# Shaping a minibinder against GfV-B65-ORF1

The target, GfV-B65-ORF1 from Ichnoviriform: MIICLSLFFRSSIATMSGHLGGSEWVDKLVADIIACDNELQAYTQLEKIGTDEKIKMATIRAKKEMLIVELRRAVRFWSVVPAYIKDIILSSTM

The starting binder, 85 residues long: DYRALYRSLSPRGRRQFLILVRNILRDLGSPEEIEEFLRRLRREVAEAVRRARREGASEEERREIAEAVKIVRLLEFVFRKRKNQ

Modelled complex:
């Protein structure tokens, strides 16, 4: 289990977002969210899901939720938020 | 004492903890699955601590690792009773 914990550390460490420009940080968050969706989609093609797959899926879902929280924060004060970003944020339904 | 541990988390750390609790409860259906998830999470945090000791870490990195350690301890407490049921 590498991805979820790696995100928590990287997400926390990467909250030094002062190292990335505002739009670059947002682009990275969006790319990482799409990667989570791609990984999850691969699991939906499996006929049976064992414990290992369940844990990996739970990890990826938690990672995606945390990325969306960070994305919402990153665009919080933007005067205009592009529709594709609004759609991503709304997909988490909170 | 676990209430104090939770309060010592940053607001972001508290959100991370609560997201993990929700996802474990939603996605993992058995004590065995939950125990394995927590074991893997503990291993990842322990590796991060070891790497920080070997290679050094900034003050911010140390703080973030300390938050992760707290989160794992809180998760282990929350799900402890499920192992006994």
């Amino acid at each position: 289990m590498i991805i979820c914990l790696s995100l928590f550390f990287r997400s926390s460490i990467a909250t030094m977002s002062g190292h990335l420009g505002g739009s670059e940080w947002v682009d990275k968050l969006v790319a990482d969210i799409i990667a989570c969706d791609n990984e999850l989609q691969a699991y939906t093609q499996l006929e049976k899901i064992g414990t290992d797959e369940k844990i990996k899926m739970a990890t990826i879902r938690a990672k995606k939720e945390m990325l969306i929280v960070e994305l919402r924060r990153a665009v919080r004060f933007w005067s205009v938020v592009p529709a594709y970003i609004k759609d991503i944020i709304l997909s988490s339904t909170m | 004492d676990y209430r104090a541990l939770y309060r010592s988390l940053s607001p972001r750390g508290r959100r991370q903890f609560l997201i993990l609790v929700r996802n474990i409860l939603r996605d993992l259906g058995s004590p065995e699955e939950i125990e394995e998830f927590l074991r893997r999470l503990r291993r990842e945090v322990a590796e991060a601590v070891r790497r920080a000791r070997r290679e050094g870490a900034s003050e911010e990195e140390r703080r973030e690792i300390a938050e992760a350690v707290k989160i794992v301890r809180l998760l282990e407490f929350v799900f402890r009773k499920r192992k006994n049921q």

The site combines a helical stretch of the target, roughly Thr51 to Arg73, with a hydrophobic N-terminal segment containing Phe8 and Phe9. The binder meets it with its second, third and fourth helices.

Every structure and binding verdict here comes from computation, not experiment. Each round makes replacements in the binder and is compared with the template, the best design up to that point.

## Round 1

Arg26 forms a salt bridge with target Glu65, while Arg43 has no steady partner. What follows from Arg26→Gln and Arg43→Tyr?

Prediction: The pair is tolerated, with about the same rank, and is not kept. Neither new residue holds a contact, so the bridge appears dispensable.

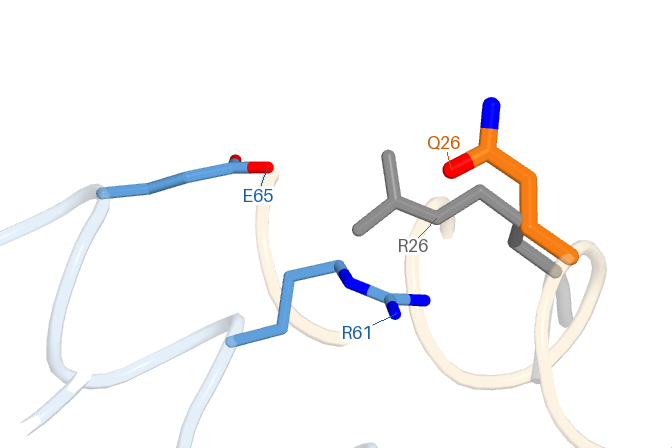
Arg26→Gln near target Arg61 and Glu65, with the old side chain gray, the new one orange and target residues blue. Throughout, dashed lines are the polar contacts of just the one model drawn; the discussion ignores those that don't recur across predictions.

## Round 2

Glu60 has no lasting contact, and Ala68 rests on target Phe9. How do Glu60→Leu and Ala68→Leu fare?

Prediction: The rank is essentially unchanged, and the template stays. Leu60 reaches target Ile13 and Met16, and Leu68 meets target Phe8, but these hydrophobic contacts bring no evident gain.

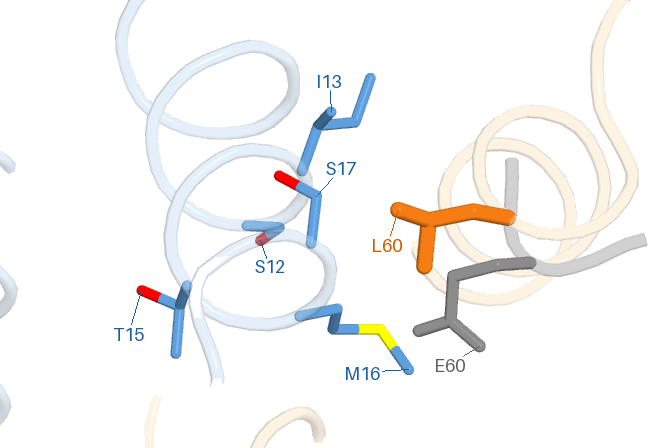
Glu60→Leu with target Ile13, Thr15 and Met16.

## Round 3

Leu20 touches target Phe8 and Met66, and Asn23 hydrogen-bonds to target Glu65. Phe37 and Arg40 flank target Ile55, with Arg40 also pairing with target Asp52. What do Leu20→Trp, Asn23→His, Phe37→His and Arg40→Tyr do?

Prediction: The variant underperforms in silico. Trp20 spreads onto target Leu5, Thr59 and Ala62, and both histidines make hydrogen bonds, but Tyr40 loses the salt bridge. That loss, or a more polar ring beside target Ile55, may outweigh the added packing.

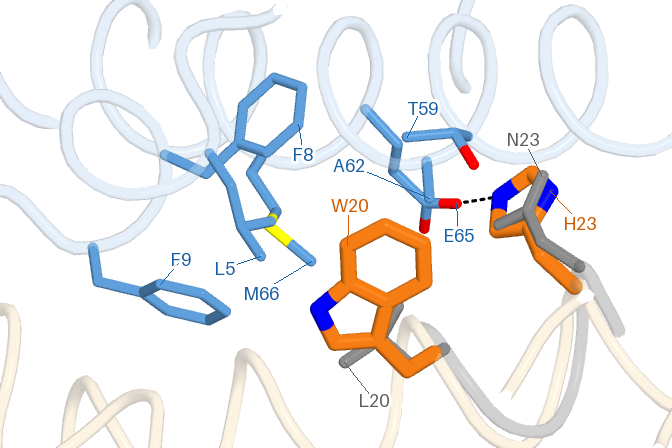
Leu20→Trp and Asn23→His with target Phe8, Ala62, Glu65 and Met66.

## Round 4

Ile19 sits against target Ala62, Glu65 and Met66. Ala48 has no steady contact, and Ile65 touches target Phe9. Where do Ile19→Val, Ala48→Glu and Ile65→Val lead?

Prediction: The set is predicted to be advantageous and becomes the template. Both valines keep their predecessors' partners, Glu48 reaches target Phe9, and binder Asn23 gains target Ala58 and Arg61. Smaller side chains may let the helices settle closer, though no replacement is tested alone.

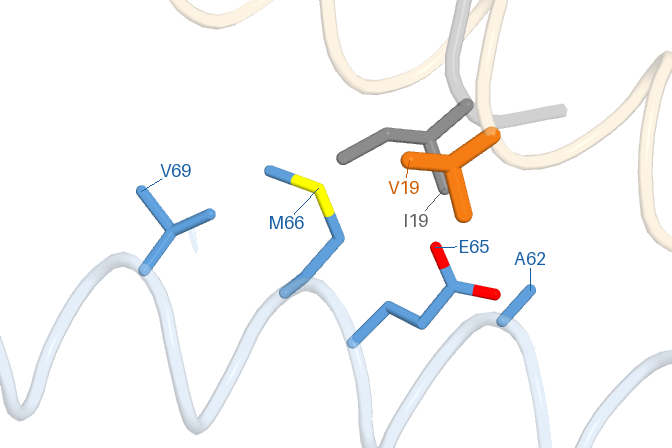
Ile19→Val with target Ala62, Glu65, Met66 and Val69.

## Round 5

Leu20 now touches target Leu7, Leu41 touches target Phe8, and Arg40 pairs with target Asp52. Glu44 hydrogen-bonds to the backbone of target Cys4. What comes of Leu20→Phe, Arg40→Lys, Leu41→Ile and Glu44→Asn?

Prediction: The variant ranks far lower, and no reliable complex emerges. Asparagine may be too short for the backbone bond, but the cause cannot be isolated.

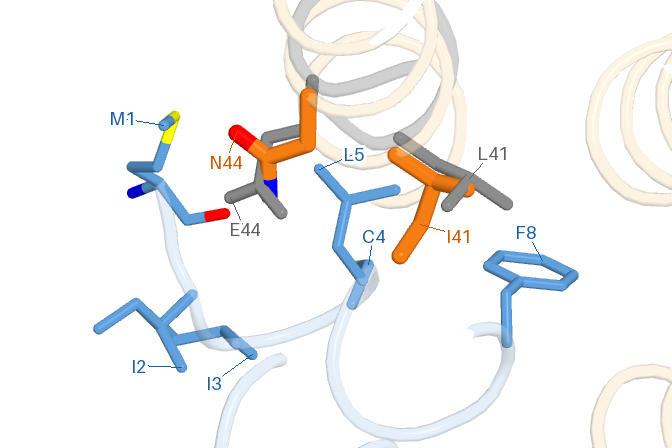
Glu44→Asn and Leu41→Ile, overlaid on the template's pose, with target Met1 through Leu5 and Phe8.

## Round 6

Arg12 pairs with target Glu70, Glu36 lies against target Thr51 and Ile55, Glu48 touches target Phe9, and Glu60 grazes target Ala14. How does the binder respond to Arg12→Trp, Glu36→Lys, Glu48→Met and Glu60→Lys?

Prediction: By the model, it is less likely to bind. Trp12 gains target Arg10 and Ile13 but gives up the salt bridge, while Lys36 forms one with target Asp52. The unchanged Glu44 loses its backbone bond, which may contribute.

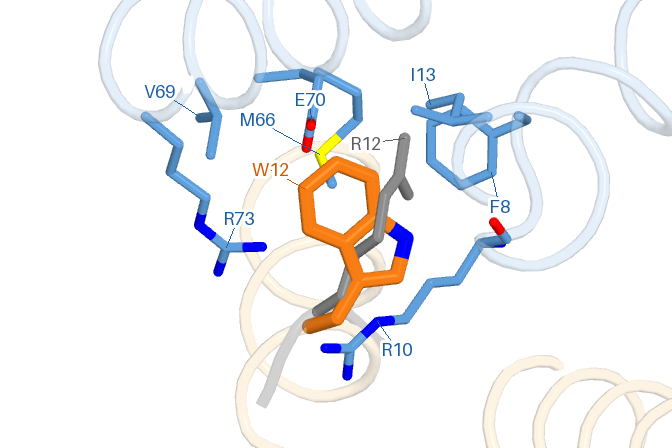
Arg12→Trp with target Arg10, Ile13, Met66 and Glu70.

## Round 7

Val19 nestles against target Ala62, Glu65 and Met66, Glu44 holds the target's N-terminal backbone, and Ala68 touches target Phe8. What is the effect of Val19→Lys, Glu44→Tyr and Ala68→Phe?

Prediction: The set is predicted to be severely damaging, leaving the binding mode unresolved. Plausible causes include a charge in a largely nonpolar spot and the loss of Glu44's carboxylate.

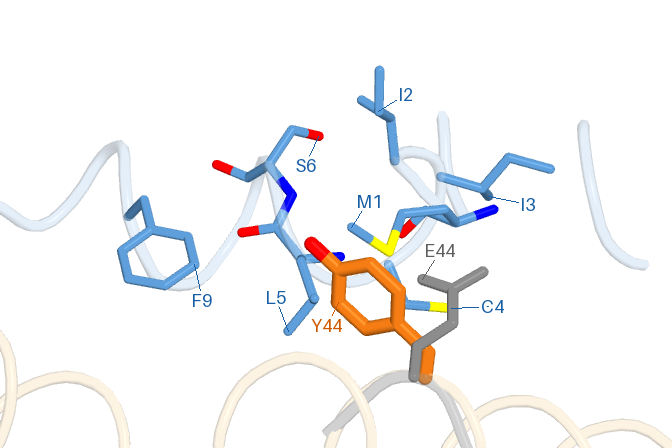
Glu44→Tyr, overlaid on the template's pose, with target Met1 through Ser6.

## Round 8

Asp27 pairs with target Arg61, and Leu28 touches target Lys54 and Ile55. Glu44 and Glu48 meet target Cys4 and Phe9, respectively. What happens with Asp27→Ser, Leu28→Met, Glu44→Arg and Glu48→Pro?

Prediction: The design ranks lower, and its pose shifts. Ser27 hydrogen-bonds to target Arg61, and Met28 keeps the same partners. Arg44 bonds to the backbone of target Phe8 but approaches the like-charged target Arg10. This repulsion, or proline straining the third helix, could be responsible.

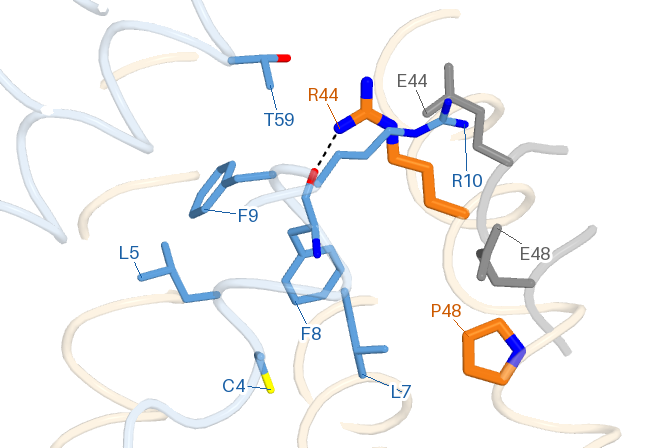
Glu44→Arg and Glu48→Pro with target Leu7, Phe8 and Arg10.

## Round 9

Arg12 and Glu33 form salt bridges with target Glu70 and Lys54, respectively, and Leu20 touches target Leu7. How do Arg12→Met, Leu20→Phe and Glu33→Gln compare?

Prediction: They underperform badly in silico, with no dependable placement. Both bridging charges disappear, but Phe20, shared with round 5, is also a suspect because its ring may crowd the interface.

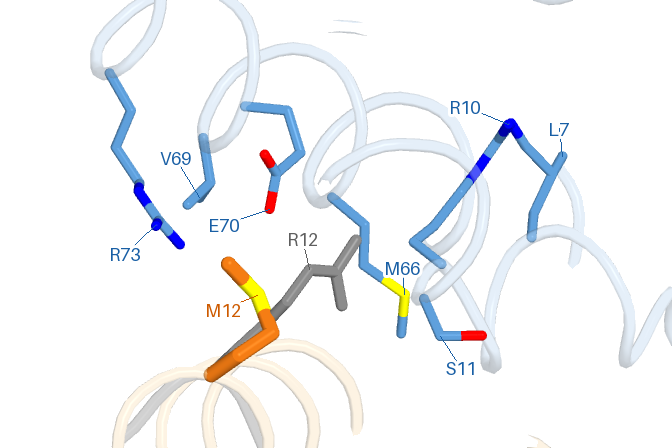
Arg12→Met with target Met66, Val69, Glu70 and Arg73.

## Round 10

Glu44 bonds to the backbone of target Cys4. Glu48 and Glu64 touch target Phe9, and Glu64 also bonds to target Ser11. What results from Glu44→Leu, Glu48→Asp and Glu64→His?

Prediction: The model finds binding much less likely. Asp48 gains a salt bridge to target Arg10, which His64 also touches, but both leave target Phe9 and Leu44 holds nothing. The new bridge apparently cannot make up for these losses.

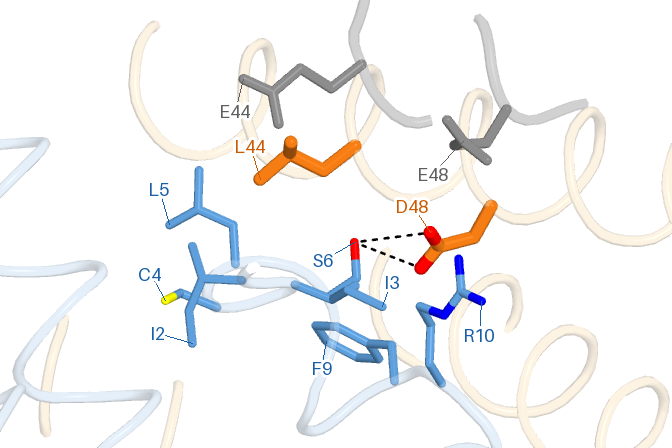
Glu44→Leu and Glu48→Asp with target Cys4, Ser6, Phe9 and Arg10.

## Round 11

Arg12 and Asp27 pair with target Glu70 and Arg61, respectively. Gln16 touches target Phe8 and Met66 and bonds to the backbone of target Leu7, while Ala68 touches target Phe8. What do Arg12→Tyr, Gln16→Leu, Asp27→Thr and Ala68→Gln bring?

Prediction: This variant outperforms the template in silico and replaces it, in a shifted pose. Tyr12 bonds to the backbone of target Phe8 and joins Leu16 against target Phe8, Phe9 and Met66. Gln68 covers target Leu5, Ser6 and Phe9, and Thr27 hydrogen-bonds to target Arg61. Better burial of the hydrophobic segment probably offsets the lost salt bridges and the loss of Glu44's bond to target Cys4.

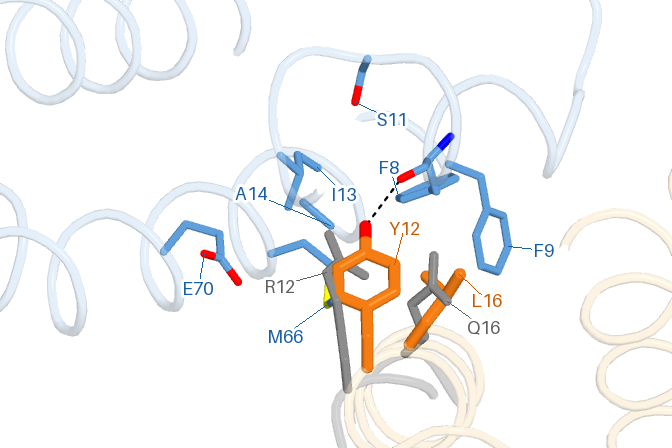
Arg12→Tyr and Gln16→Leu with target Phe8, Phe9, Ile13 and Met66.

## Round 12

Arg22 forms a salt bridge with target Glu65, and Glu33 forms one with target Lys54. How do Arg22→His and Glu33→Tyr rank?

Prediction: The pair ranks higher and is carried forward. His22 bonds to target Thr93 and touches Met94, while Tyr33 lies against target Thr51 and Lys54. Binder Val19 and Arg26 also reach the target's C-terminal tail, so a wider interface may explain the gain.

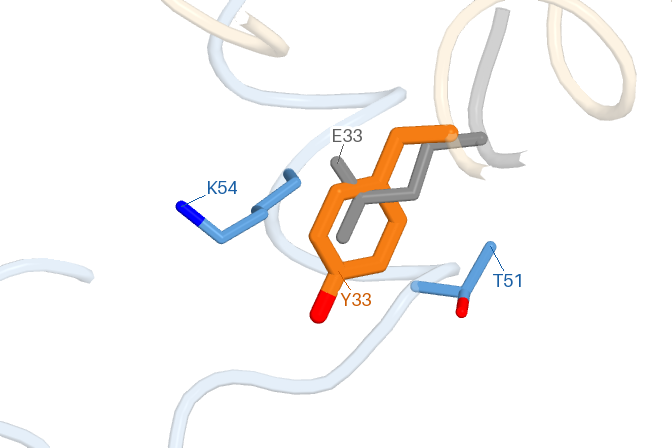
Glu33→Tyr with target Thr51 and Lys54.

## Round 13

Leu20 only brushes target Leu5 and Ala62, and Asn23 sits against target Arg61 and Ala62. Glu48 touches target Ser6, and Glu67 touches target Phe9. What follows from Leu20→Pro, Asn23→Gln, Glu48→Asp and Glu67→Arg?

Prediction: The rank falls steeply, and the model cannot place the binder with confidence. Proline may disrupt the second helix, though the other replacements could contribute.

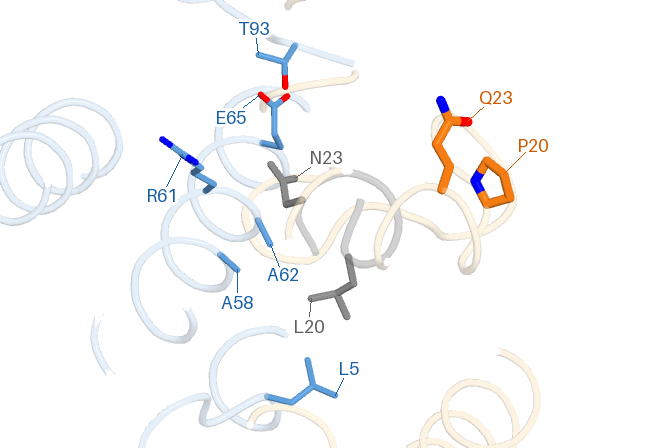
Asn23→Gln and Leu20→Pro, overlaid on the template's pose, with target Leu5, Arg61 and Ala62.

## Round 14

Asn23 touches target Arg61 and Ala62. Arg26 lies against target Thr93 and the like-charged Arg61. What do Asn23→His and Arg26→Glu do?

Prediction: The variant is less likely to bind, by the model. His23 adds target Glu65, but Glu26 finds no steady partner despite being opposite in charge to target Arg61. In this template, Arg26's packing may be worth the repulsion, or histidine may fit poorly, as it also might in round 3.

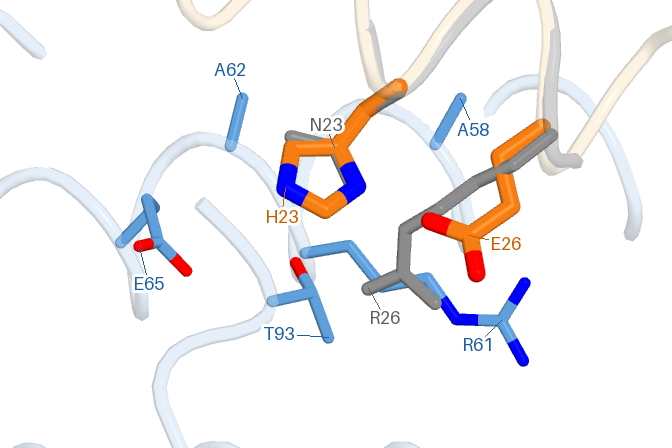
Asn23→His and Arg26→Glu with target Arg61, Ala62, Glu65 and Thr93.

## Round 15

Val19 and Asn23 flank target Ala62, while Leu28 covers target Lys54, Ile55 and Ala58. How do Val19→Met, Asn23→Arg and Leu28→Asp fare?

Prediction: They are predicted to be highly damaging, and no credible pose remains. Longer side chains may crowd the target helix, and aspartate would put a charge on a nonpolar patch.

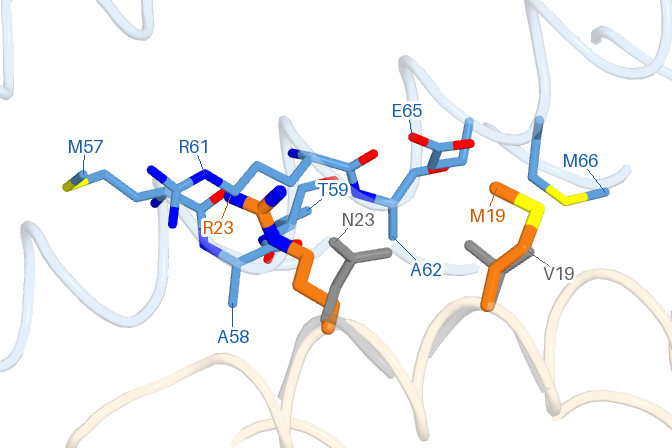
Asn23→Arg and Val19→Met, overlaid on the template's pose, with target Arg61, Ala62, Glu65 and Met66.

## Round 16

Arg40 pairs with target Asp52 and lies against target Ile2 and Ile55. Glu67 touches target Phe9. Where do Arg40→Ile and Glu67→Val lead?

Prediction: The design ranks far below the template, with its placement uncertain. Isoleucine cannot supply the salt bridge, and both β-branched residues suit helices less well, so either could be at fault.

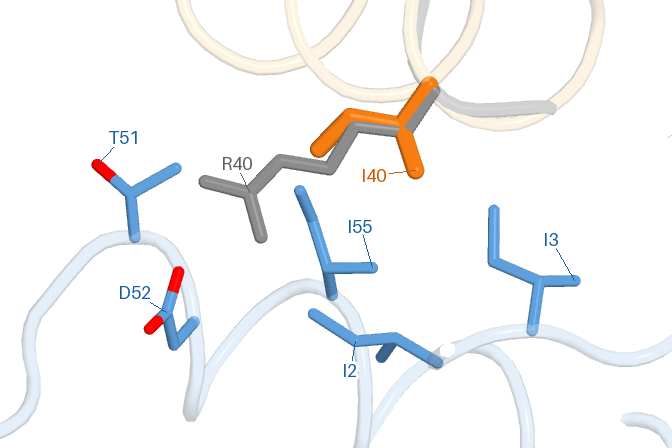
Arg40→Ile, overlaid on the template's pose, with target Ile2, Asp52 and Ile55.

## Round 17

Phe37 spans target Ile3 and Ile55, and Glu67 meets target Phe9. What comes of Phe37→Val and Glu67→Asp?

Prediction: The pair underperforms sharply in silico and yields no trustworthy complex. Both side chains shrink, probably leaving gaps against the target's hydrophobic residues.

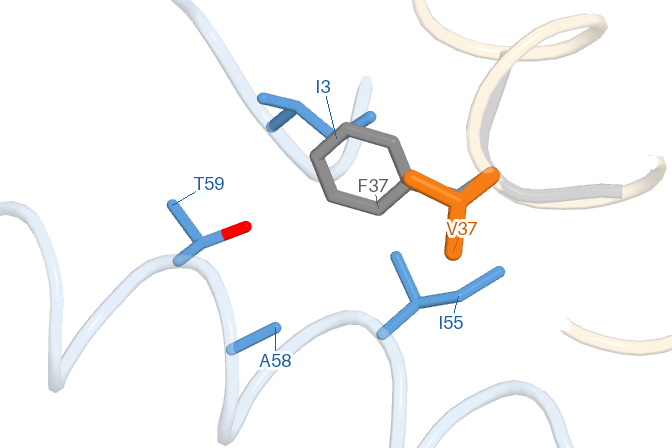
Phe37→Val, overlaid on the template's pose, with target Ile3 and Ile55.

## Round 18

Leu18 grazes target Met94, and Glu64 rests on target Phe9. What is the effect of Leu18→Val and Glu64→Gln?

Prediction: Both are tolerated together, with no clear change in rank, and neither is adopted. Val18 remains peripheral, while Gln64 keeps target Phe9 and bonds to its backbone. The charge at position 64 seems unnecessary.

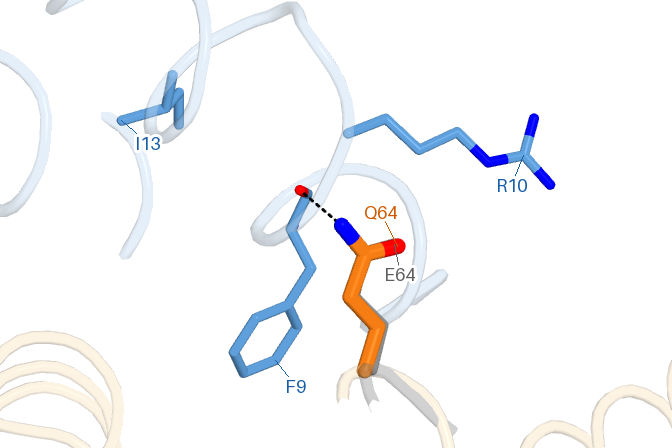
Glu64→Gln with target Phe9, Arg10 and Ile13.

## Round 19

Val19 touches target Ala62, Glu65, Met66 and Met94. Arg40 pairs with target Asp52, and Gln68 covers target Leu5, Ser6 and Phe9. How do Val19→Ile, Arg40→Leu and Gln68→Ala compare?

Prediction: Modelled binding is far less likely, and no firm pose is found. Ile19 and Ala68 both occur in the starting design, which casts suspicion on Leu40, although the interface has since shifted.

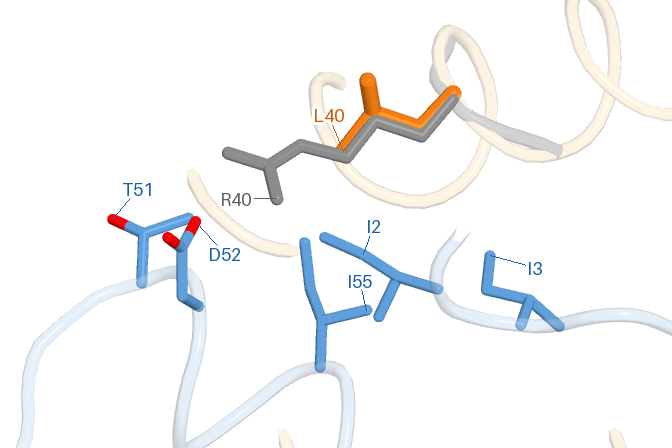
Arg40→Leu, overlaid on the template's pose, with target Ile2, Asp52 and Ile55.

## The resulting design

The best design comes from round 12 and also carries the replacements of rounds 4 and 11. It ranks far above the start, with a confident predicted interface.

Its sequence: DYRALYRSLSPYGRRLFLVLVHNILRTLGSPEYIEEFLRRLRREVAEEVRRARREGASEEERREVAEQVKIVRLLEFVFRKRKNQ

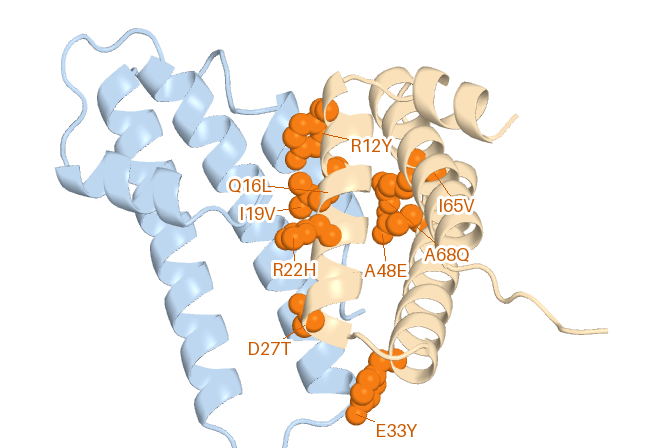
The whole final complex, with the target pale blue, the binder pale orange and side chains that differ from the start as orange spheres.

## What this target wants

The predictions favor covering the target's Leu5, Phe8, Phe9 and Met66. The binder does this with an aromatic hydrogen-bond donor at Tyr12, a hydrophobic Leu16, and long side chains at Glu67 and Gln68. Along the target helix, they favor compact Val19, Asn23 and Thr27, with Leu28, Tyr33 and Phe37 covering the region around target Lys54 and Ile55. His22 extends the interface to the target's tail.

Two charged binder residues appear worth keeping: Arg40, which pairs with target Asp52, and Glu44, which in the final model bonds to the backbone of target Ile2, Ile3 and Cys4. Every variant replacing either ranks lower, even with lysine at 40. The starting salt bridges from binder positions 12, 22, 26, 27 and 33 appear expendable.

The predictions disfavor long side chains at binder positions 19 and 23, large rings at 20, smaller ones at 37, and proline within the helices. Because every round combines replacements, these preferences remain inferences.